Engineer: An asparagine set between a proline and a cysteine marks our site on a bacterial DUF1272 domain-containing protein. The binder is a nanobody, numbered sequentially rather than by an antibody scheme.

Target: MALEMRPDCERCGVDLPAEAPGAFICSFECTFCAECAEDLDDRCPNCGGELVDRPTRAKRHQDAHPPSKVRRFQG

Starting nanobody: EVQLLESGGGEVQPGGSLRLSCAASGFLLEYWDMSWYRQAPGKQREWVSVIKYKGTIHYAESVKGRFTISRDNAKNTLYLQMSSLRAEDTAVYYCAKEYYGYYDGPTDYWGQGTLVTVKP

Predicted starting complex, target first:
């Protein structure tokens, strides 16, 4: 199973394209931008686990392995 | 350790006012979305209000115009000012540190609650 590449920061809503660095994830794939990860002291606010750099998915792989289109930020 | 401690509940006449407090420890409340919930006897817990970490505020329709959520970041404390109280506001009130991204797993950041009783 490939990593779920979520499209936005779950705390602030900024776009996090799968091919770009700077997104952070926990082991359950909750996803945050670098600024929010720093504010949260690199700890996932949902599960309490650590937040680490999300690996990128190069664009050439995204047709066969599309990132999630489901936005998580709740406004 | 994360702790949330509600206070300020009590008995009040209809039309009266109360101010609830929620003292937070173990985290900086200003970095988190913080909410009030309530649970009347025999009913499901219902959301009342949220203050988001950047300061945006939302209210449940049933309390809009009567309740005011606020925070004091220097005291690490969340407040709910309740006015024009009605019998249907009788409930145990809880503050909560919110989760993000439609999280539906185990939750462990509730306070103990404070009882508000609006007398008939």
């Amino acid at each position: 199973m490939a990593l779920e590449m979520r499209p936005d920061c779950e705390r602030c809503g900024v776009d996090l394209p799968a091919e770009a660095p700077g997104a952070f994830i926990c082991s359950f794939e909750c996803t945050f931008c670098a600024e929010c990860a720093e504010d949260l002291d690199d700890r996932c606010p949902n599960c309490g686990g650590e937040l680490v750099d999300r690996p990128t998915r190069a664009k050439r792989h995204q047709d066969a392995h599309p990132p999630s289109k489901v936005r998580r930020f709740q406004g | 350790e994360v702790q949330l401690l509600e206070s300020g509940g009590g008995e009040v006449q209809p039309g009266g006012s109360l101010r609830l407090s929620c003292a937070a420890s173990g985290f900086l409340l200003e970095y988190w979305d913080m909410s009030w919930y309530r649970q009347a006897p025999g009913k499901q817990r219902e959301w009342v209000s949220v203050i988001k970490y950047k300061g945006t505020i939302h209210y449940a329709e049933s309390v809009k115009g009567r309740f005011t959520i606020s925070r004091d970041n220097a005291k690490n404390t969340l407040y709910l000012q309740m006015s024009s109280l009605r019998a249907e506001d009788t409930a145990v009130y809880y503050c909560a540190k919110e989760y993000y991204g439609y999280y539906d797993g185990p939750t462990d950041y509730w306070g103990q609650g404070t009882l508000v009783t609006v007398k008939p």

Analyst: That is target Asn46, which binder Tyr99, Tyr100 and Tyr103 all contact from the CDR3 loop. Every structure and binding effect here is computed, not measured.

Engineer: Sort binder mutation Tyr31Gln: stronger, weaker or no change?

Analyst: Weaker, by prediction. In CDR1, Tyr31 rests against target Asp39 and hydrogen-bonds through its backbone to target Arg11. Glutamine may miss the ring's packing, but this candidate has no reliable pose to show it.

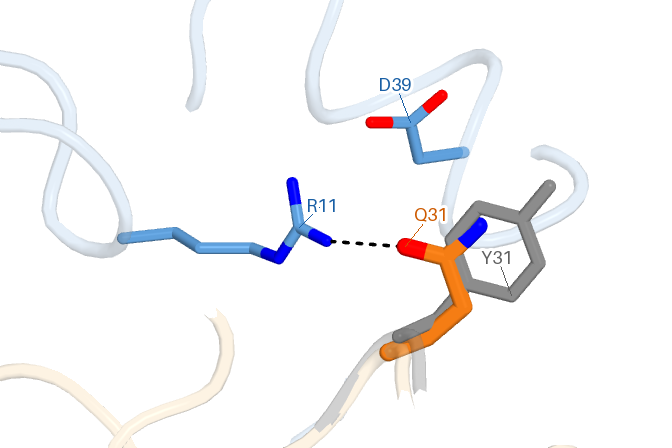
Tyr31Gln near target Arg11 and Asp39, with the old side chain gray, the new one orange and target residues blue. Throughout, dashed lines are the polar contacts of just the one model drawn; a bond that most other predictions lack is treated as absent in the text.

Engineer: Is Tyr53Leu affinity-enhancing, reducing or neutral?

Analyst: Sharply reducing, as modelled. This CDR2 tyrosine lies against target Arg11, and aromatic faces suit arginine's flat charged group. The leucine candidate cannot be placed with confidence, so the cause stays uncertain.

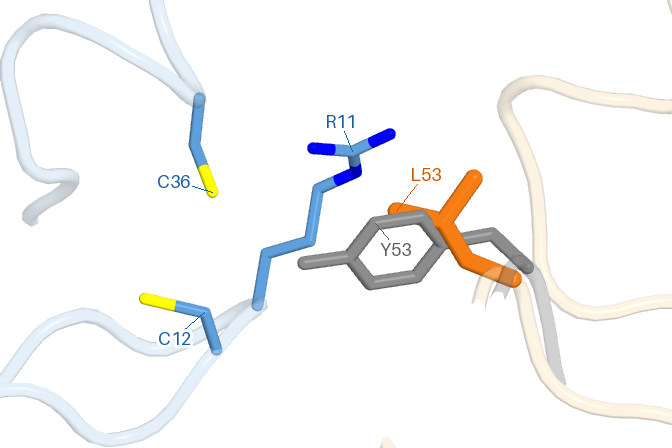
Tyr53Leu laid onto the parent pose, near target Arg11, Cys12 and Cys36.

Engineer: Would Tyr102Arg bind any differently from the parent sequence?

Analyst: Yes, far more weakly in the prediction, with no dependable pose. Tyr102 in CDR3 meets target Arg72 and Gln74, so a positive charge here may be repelled.

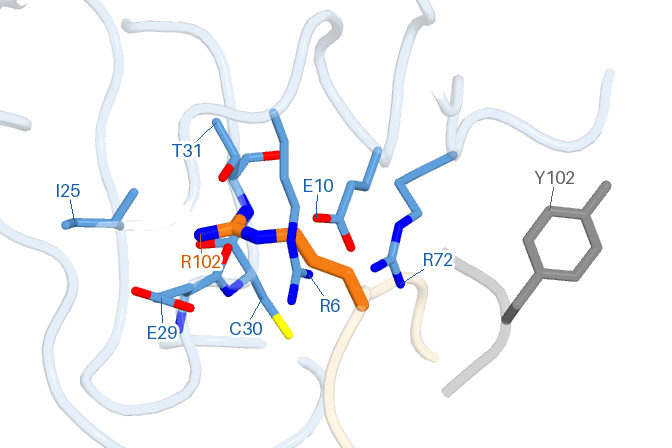
Tyr102Arg laid onto the parent pose, with target residues including Glu10, Glu29 and Arg72.

Engineer: Does Tyr103Trp make a weaker binder?

Analyst: No, a stronger one is predicted. Tryptophan keeps the tyrosine's packing against target Asn46 and its hydrogen bond to that residue's backbone, and also reaches target Phe28, Cys30 and Cys47. The larger ring plausibly covers more of this nonpolar patch. The mutation enters the parent sequence.

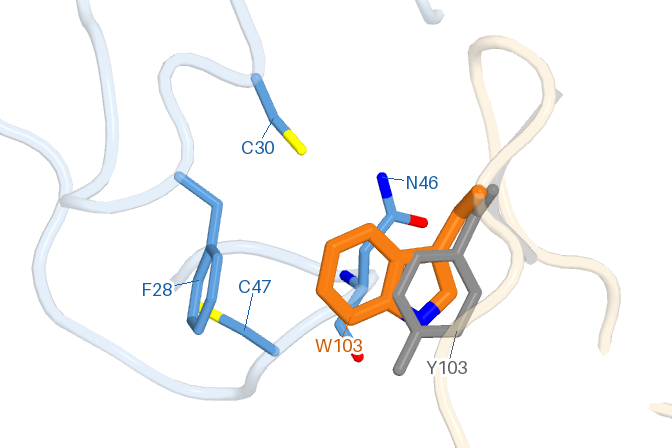
Tyr103Trp with target Phe28, Cys30, Asn46 and Cys47.

Engineer: Could Tyr53Gly boost binding?

Analyst: No, a large drop is expected, and the pose is unresolved. Glycine removes the whole side chain that meets target Arg11 and may also loosen CDR2.

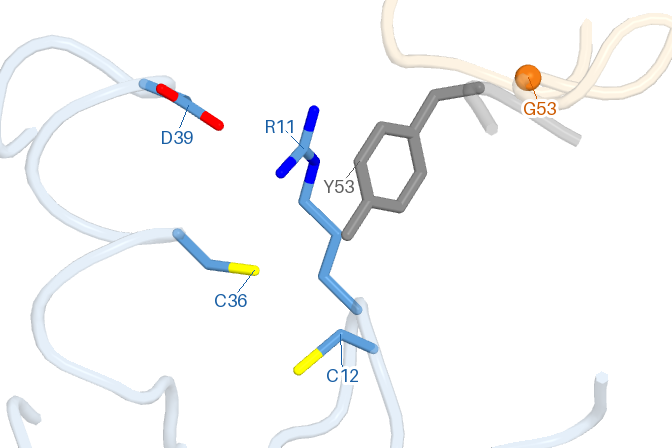
Tyr53Gly with target Arg11, Cys12, Cys36 and Asp39.

Engineer: Does Tyr99Ser reduce the hold on the target?

Analyst: Yes, the predicted hold is reduced. Tyr99 presses against target Asn46, whereas serine only grazes it and target Gln74. It is probably too short to replace the ring.

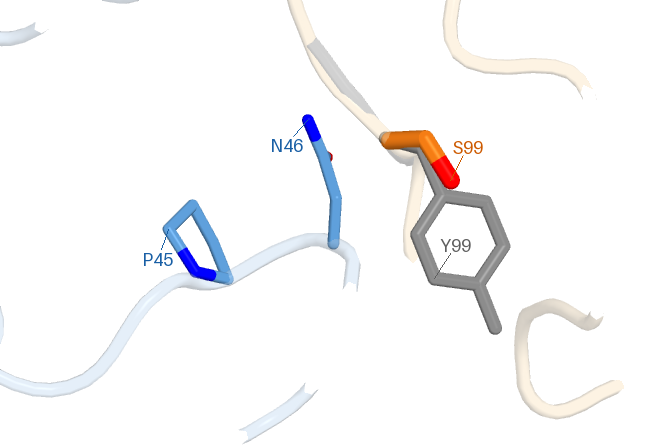
Tyr99Ser with target Pro45 and Asn46.

Engineer: Where does Tyr53Val fall: stronger, weaker or no change?

Analyst: Essentially no predicted change, so the parent sequence stays. Valine only brushes target Arg11, Asp39 and Leu40, and the interface rearranges. Binder Tyr31 loses its contacts with target Arg11 and Asp39, and binder Lys52 leaves target Gly75. In possible compensation, binder Asp33 forms a salt bridge with target Arg11, binder Trp32 meets target Arg43, and binder Lys54 meets target Asp39.

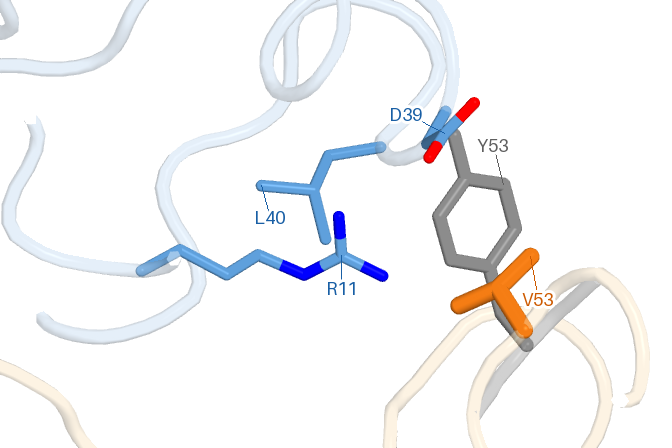
Tyr53Val, with the parent laid onto the new pose, near target Arg11, Asp39 and Leu40.

Engineer: How would you categorise Tyr100Thr?

Analyst: As strongly reducing computed affinity. In this parent, Tyr100 touches target Glu10, Arg11, Phe32 and Pro45, while its backbone hydrogen-bonds to target Asn46. Threonine yields no trustworthy pose and probably cannot span those residues.

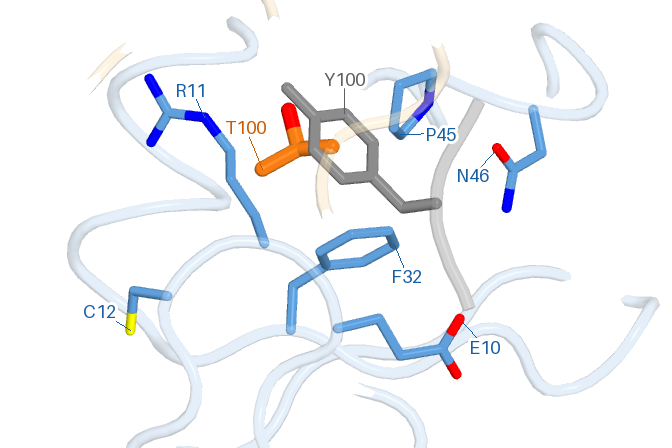
Tyr100Thr laid onto the parent pose, with target residues including Arg11, Phe32, Pro45 and Asn46.

Engineer: Would Tyr53Arg change binding?

Analyst: Yes, it is modelled as much weaker. Swapping the ring beside target Arg11 for another arginine could bring like charges together, though no settled pose confirms that.

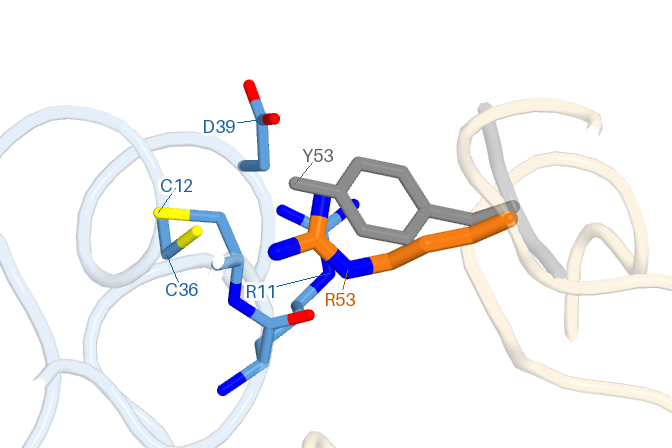
Tyr53Arg laid onto the parent pose, near target Arg11, Cys12, Cys36 and Asp39.

Engineer: Does Lys52Glu weaken the binder?

Analyst: Yes, greatly in the prediction, and its placement becomes uncertain. Lys52 in CDR2 lies against Gly75, where the target chain shown ends. A terminal carboxylate there would suit lysine and could repel glutamate.

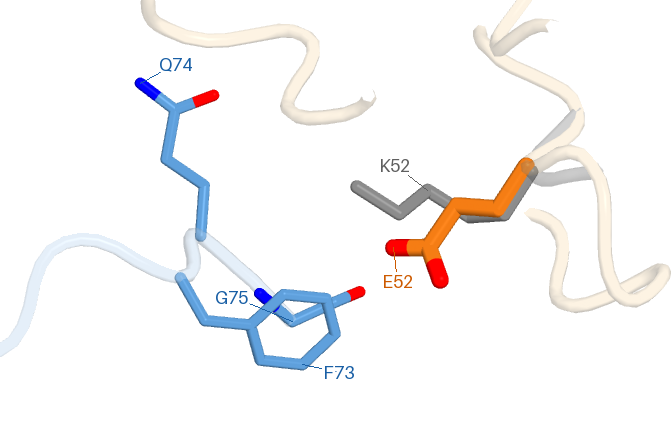
Lys52Glu laid onto the parent pose, near target Phe73, Gln74 and Gly75.

Engineer: Could Trp103His raise affinity?

Analyst: No, predicted affinity falls steeply, with no clear pose. Histidine is smaller and more polar than either tryptophan or tyrosine, and presumably cannot replace tryptophan's coverage of target Phe28, Cys30, Asn46 and Cys47.

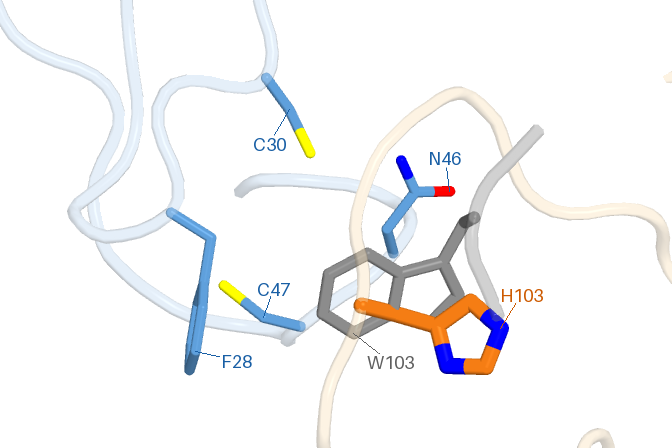
Trp103His laid onto the parent pose, near target Phe28, Cys30, Asn46 and Cys47.

Engineer: Does Gly101Asn loosen the hold?

Analyst: Yes, the computed hold is far weaker. The backbone of Gly101 in CDR3 hydrogen-bonds to target Arg72. A side chain may crowd that approach or alter the loop, but the new geometry is unresolved.

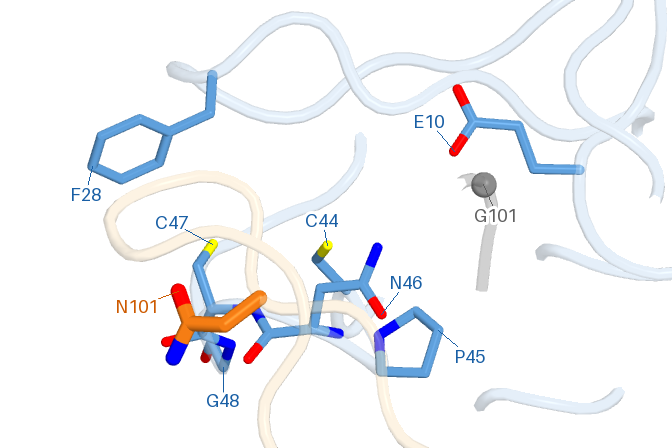
Gly101Asn laid onto the parent pose, with target residues including Glu10, Phe28 and Asn46.

Engineer: Is Tyr100Phe stronger, weaker or unchanged?

Analyst: About unchanged, as predicted. Phenylalanine retains packing with target Glu10, Arg11 and Pro45 and the backbone bond to target Asn46, though not the Phe32 contact. Binder Gly101 trades its hydrogen bond to target Arg72 for bonds to target Glu10 and Gln74, and binder Lys52 bonds to the latter's backbone. The hydroxyl appears dispensable, but the parent sequence keeps tyrosine.

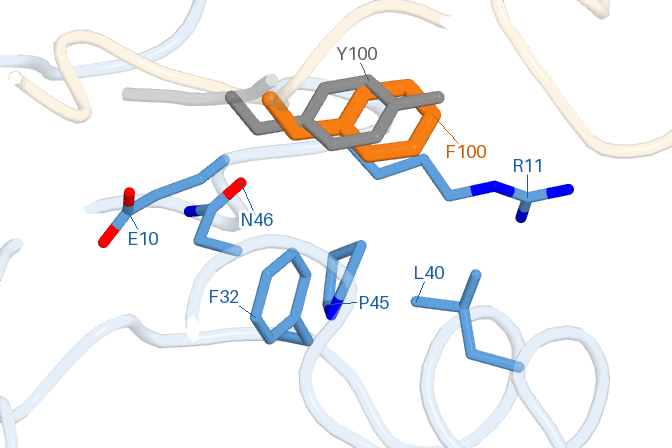
Tyr100Phe with target Glu10, Arg11, Phe32, Leu40, Pro45 and Asn46.

Engineer: Categorise Trp32Leu: enhancing, reducing or neutral?

Analyst: Greatly enhancing, in predicted affinity. Trp32 in CDR1 sits against target Leu40 and Pro45, which leucine scarcely reaches. Meanwhile, binder Lys52 and Lys97 gain hydrogen bonds to the backbones of target Gly75 and Pro45, respectively. Leucine's own contacts do not explain the gain; less bulk may let the loops settle better. It joins Tyr103Trp in the parent sequence.

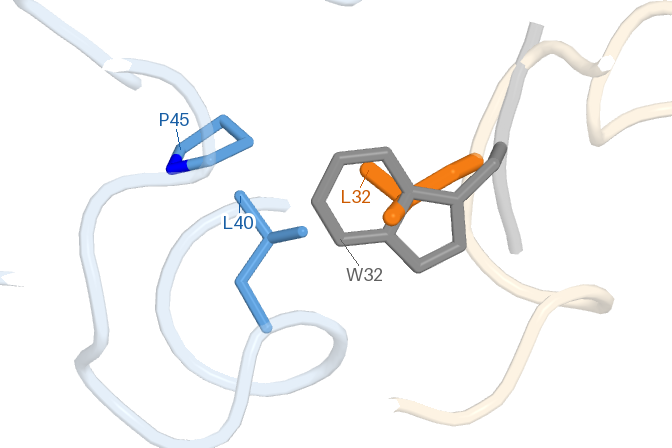
Trp32Leu with target Leu40 and Pro45.

Engineer: Would Gly101Val bind differently from this new parent?

Analyst: Yes, far more weakly by prediction, and without a credible pose. Glycine still bonds to target Arg72 in the parent, and branched valine may restrict the backbone shape that allows this.

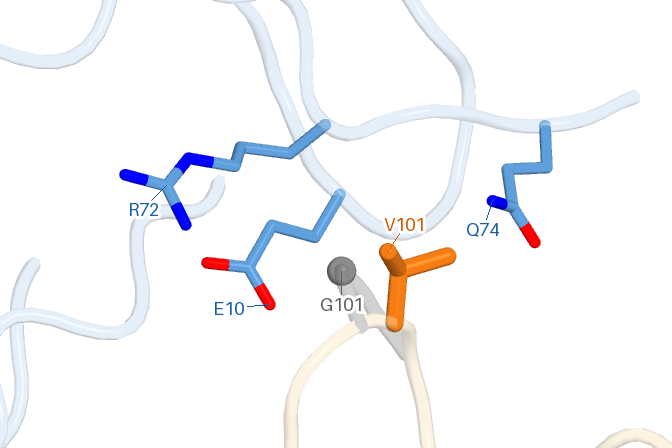
Gly101Val with target Glu10, Arg72 and Gln74.

Engineer: Does Gly101Tyr make binding weaker?

Analyst: Yes, much weaker as modelled. No firm pose shows a substitute for the bond to target Arg72. Polar, branched and aromatic replacements all fare alike, suggesting that glycine's smallness or flexibility matters.

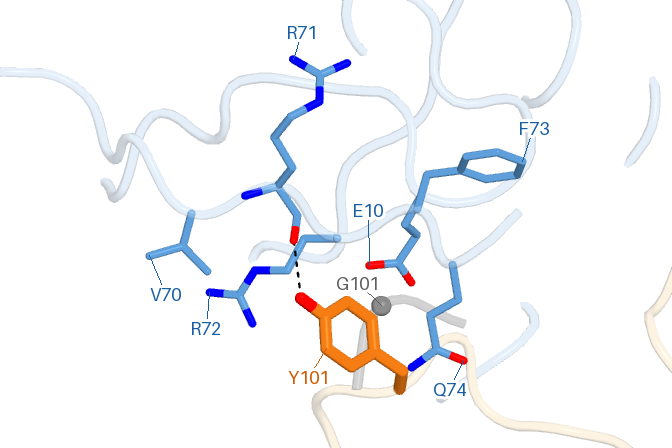
Gly101Tyr with target residues including Glu10, Arg72 and Gln74.

Engineer: Could Tyr53Asp strengthen binding?

Analyst: No, a large loss is predicted, even though aspartate forms a salt bridge with target Arg11. That pairing may not repay the lost ring packing and the cost of stripping water from a charge.

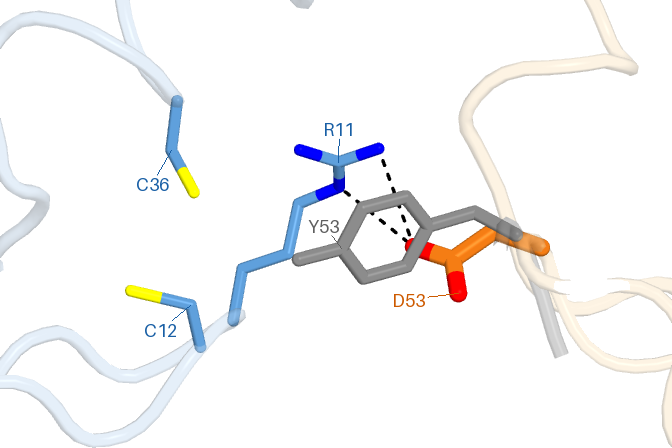
Tyr53Asp with target Arg11, Cys12 and Cys36.

Engineer: Does Tyr100Leu lessen the hold?

Analyst: Yes, the expected hold drops sharply. Leucine keeps the contacts with target Arg11, Pro45 and Asn46, and exchanges target Glu10 for Phe32. Binder Tyr53 gains a hydrogen bond to target Arg11's backbone, while binder Gly101 switches from target Arg72 to Gln74. These shifts hardly explain so large a loss, but alongside phenylalanine and threonine, the result suggests that an aromatic ring matters.

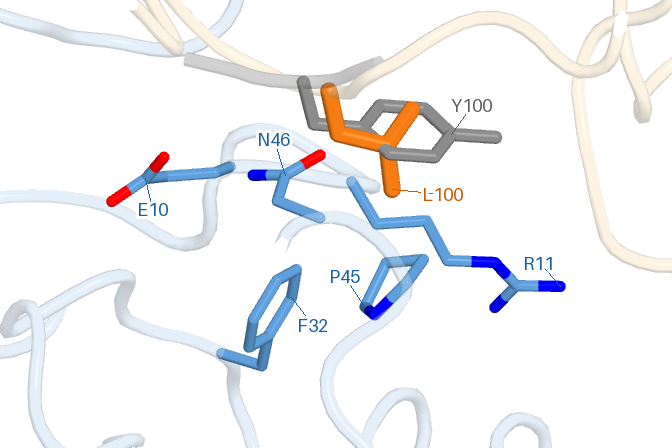
Tyr100Leu with target Glu10, Arg11, Phe32, Pro45 and Asn46.

Engineer: Which candidate is best overall?

Analyst: Trp32Leu+Tyr103Trp, predicted to bind far better than the start, with moderate confidence in its interface. Its Trp103 retains the broader packing, though no longer the hydrogen bond to target Asn46.

Final nanobody: EVQLLESGGGEVQPGGSLRLSCAASGFLLEYLDMSWYRQAPGKQREWVSVIKYKGTIHYAESVKGRFTISRDNAKNTLYLQMSSLRAEDTAVYYCAKEYYGYWDGPTDYWGQGTLVTVKP

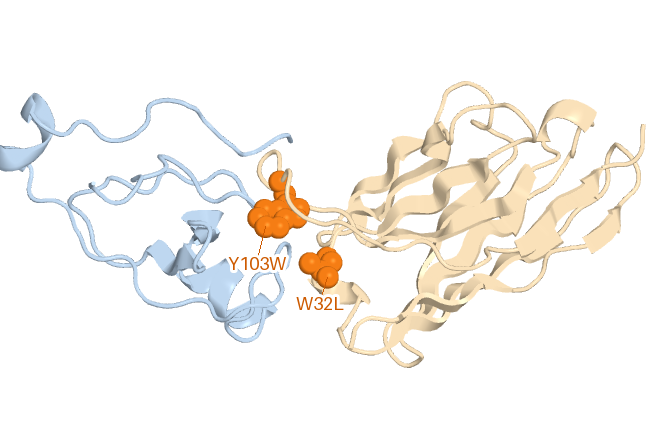
The final complex, with the target pale blue, the binder pale orange and the Trp32Leu+Tyr103Trp side chains as orange spheres.

Engineer: What does this target want from a binder?

Analyst: The predictions favor an aromatic CDR3 around target Asn46: tyrosine at binder position 99, tyrosine or phenylalanine at 100, and tryptophan at 103 to reach target Phe28, Cys30 and Cys47. Binder Gly101 and Tyr102 engage target Arg72, binder Tyr31 and Tyr53 meet target Arg11, and binder Lys52 and Lys97 bond to the target backbone. At binder position 32, leucine is favored over tryptophan.

On the binder, they argue against adding a side chain at 101, losing the rings at 31, 99 or 100, and placing glutamate at 52, arginine at 102 or histidine at 103. Of the replacements tried at 53, only valine is tolerated, with a rearranged interface, and even a new salt bridge does not make up for the tyrosine.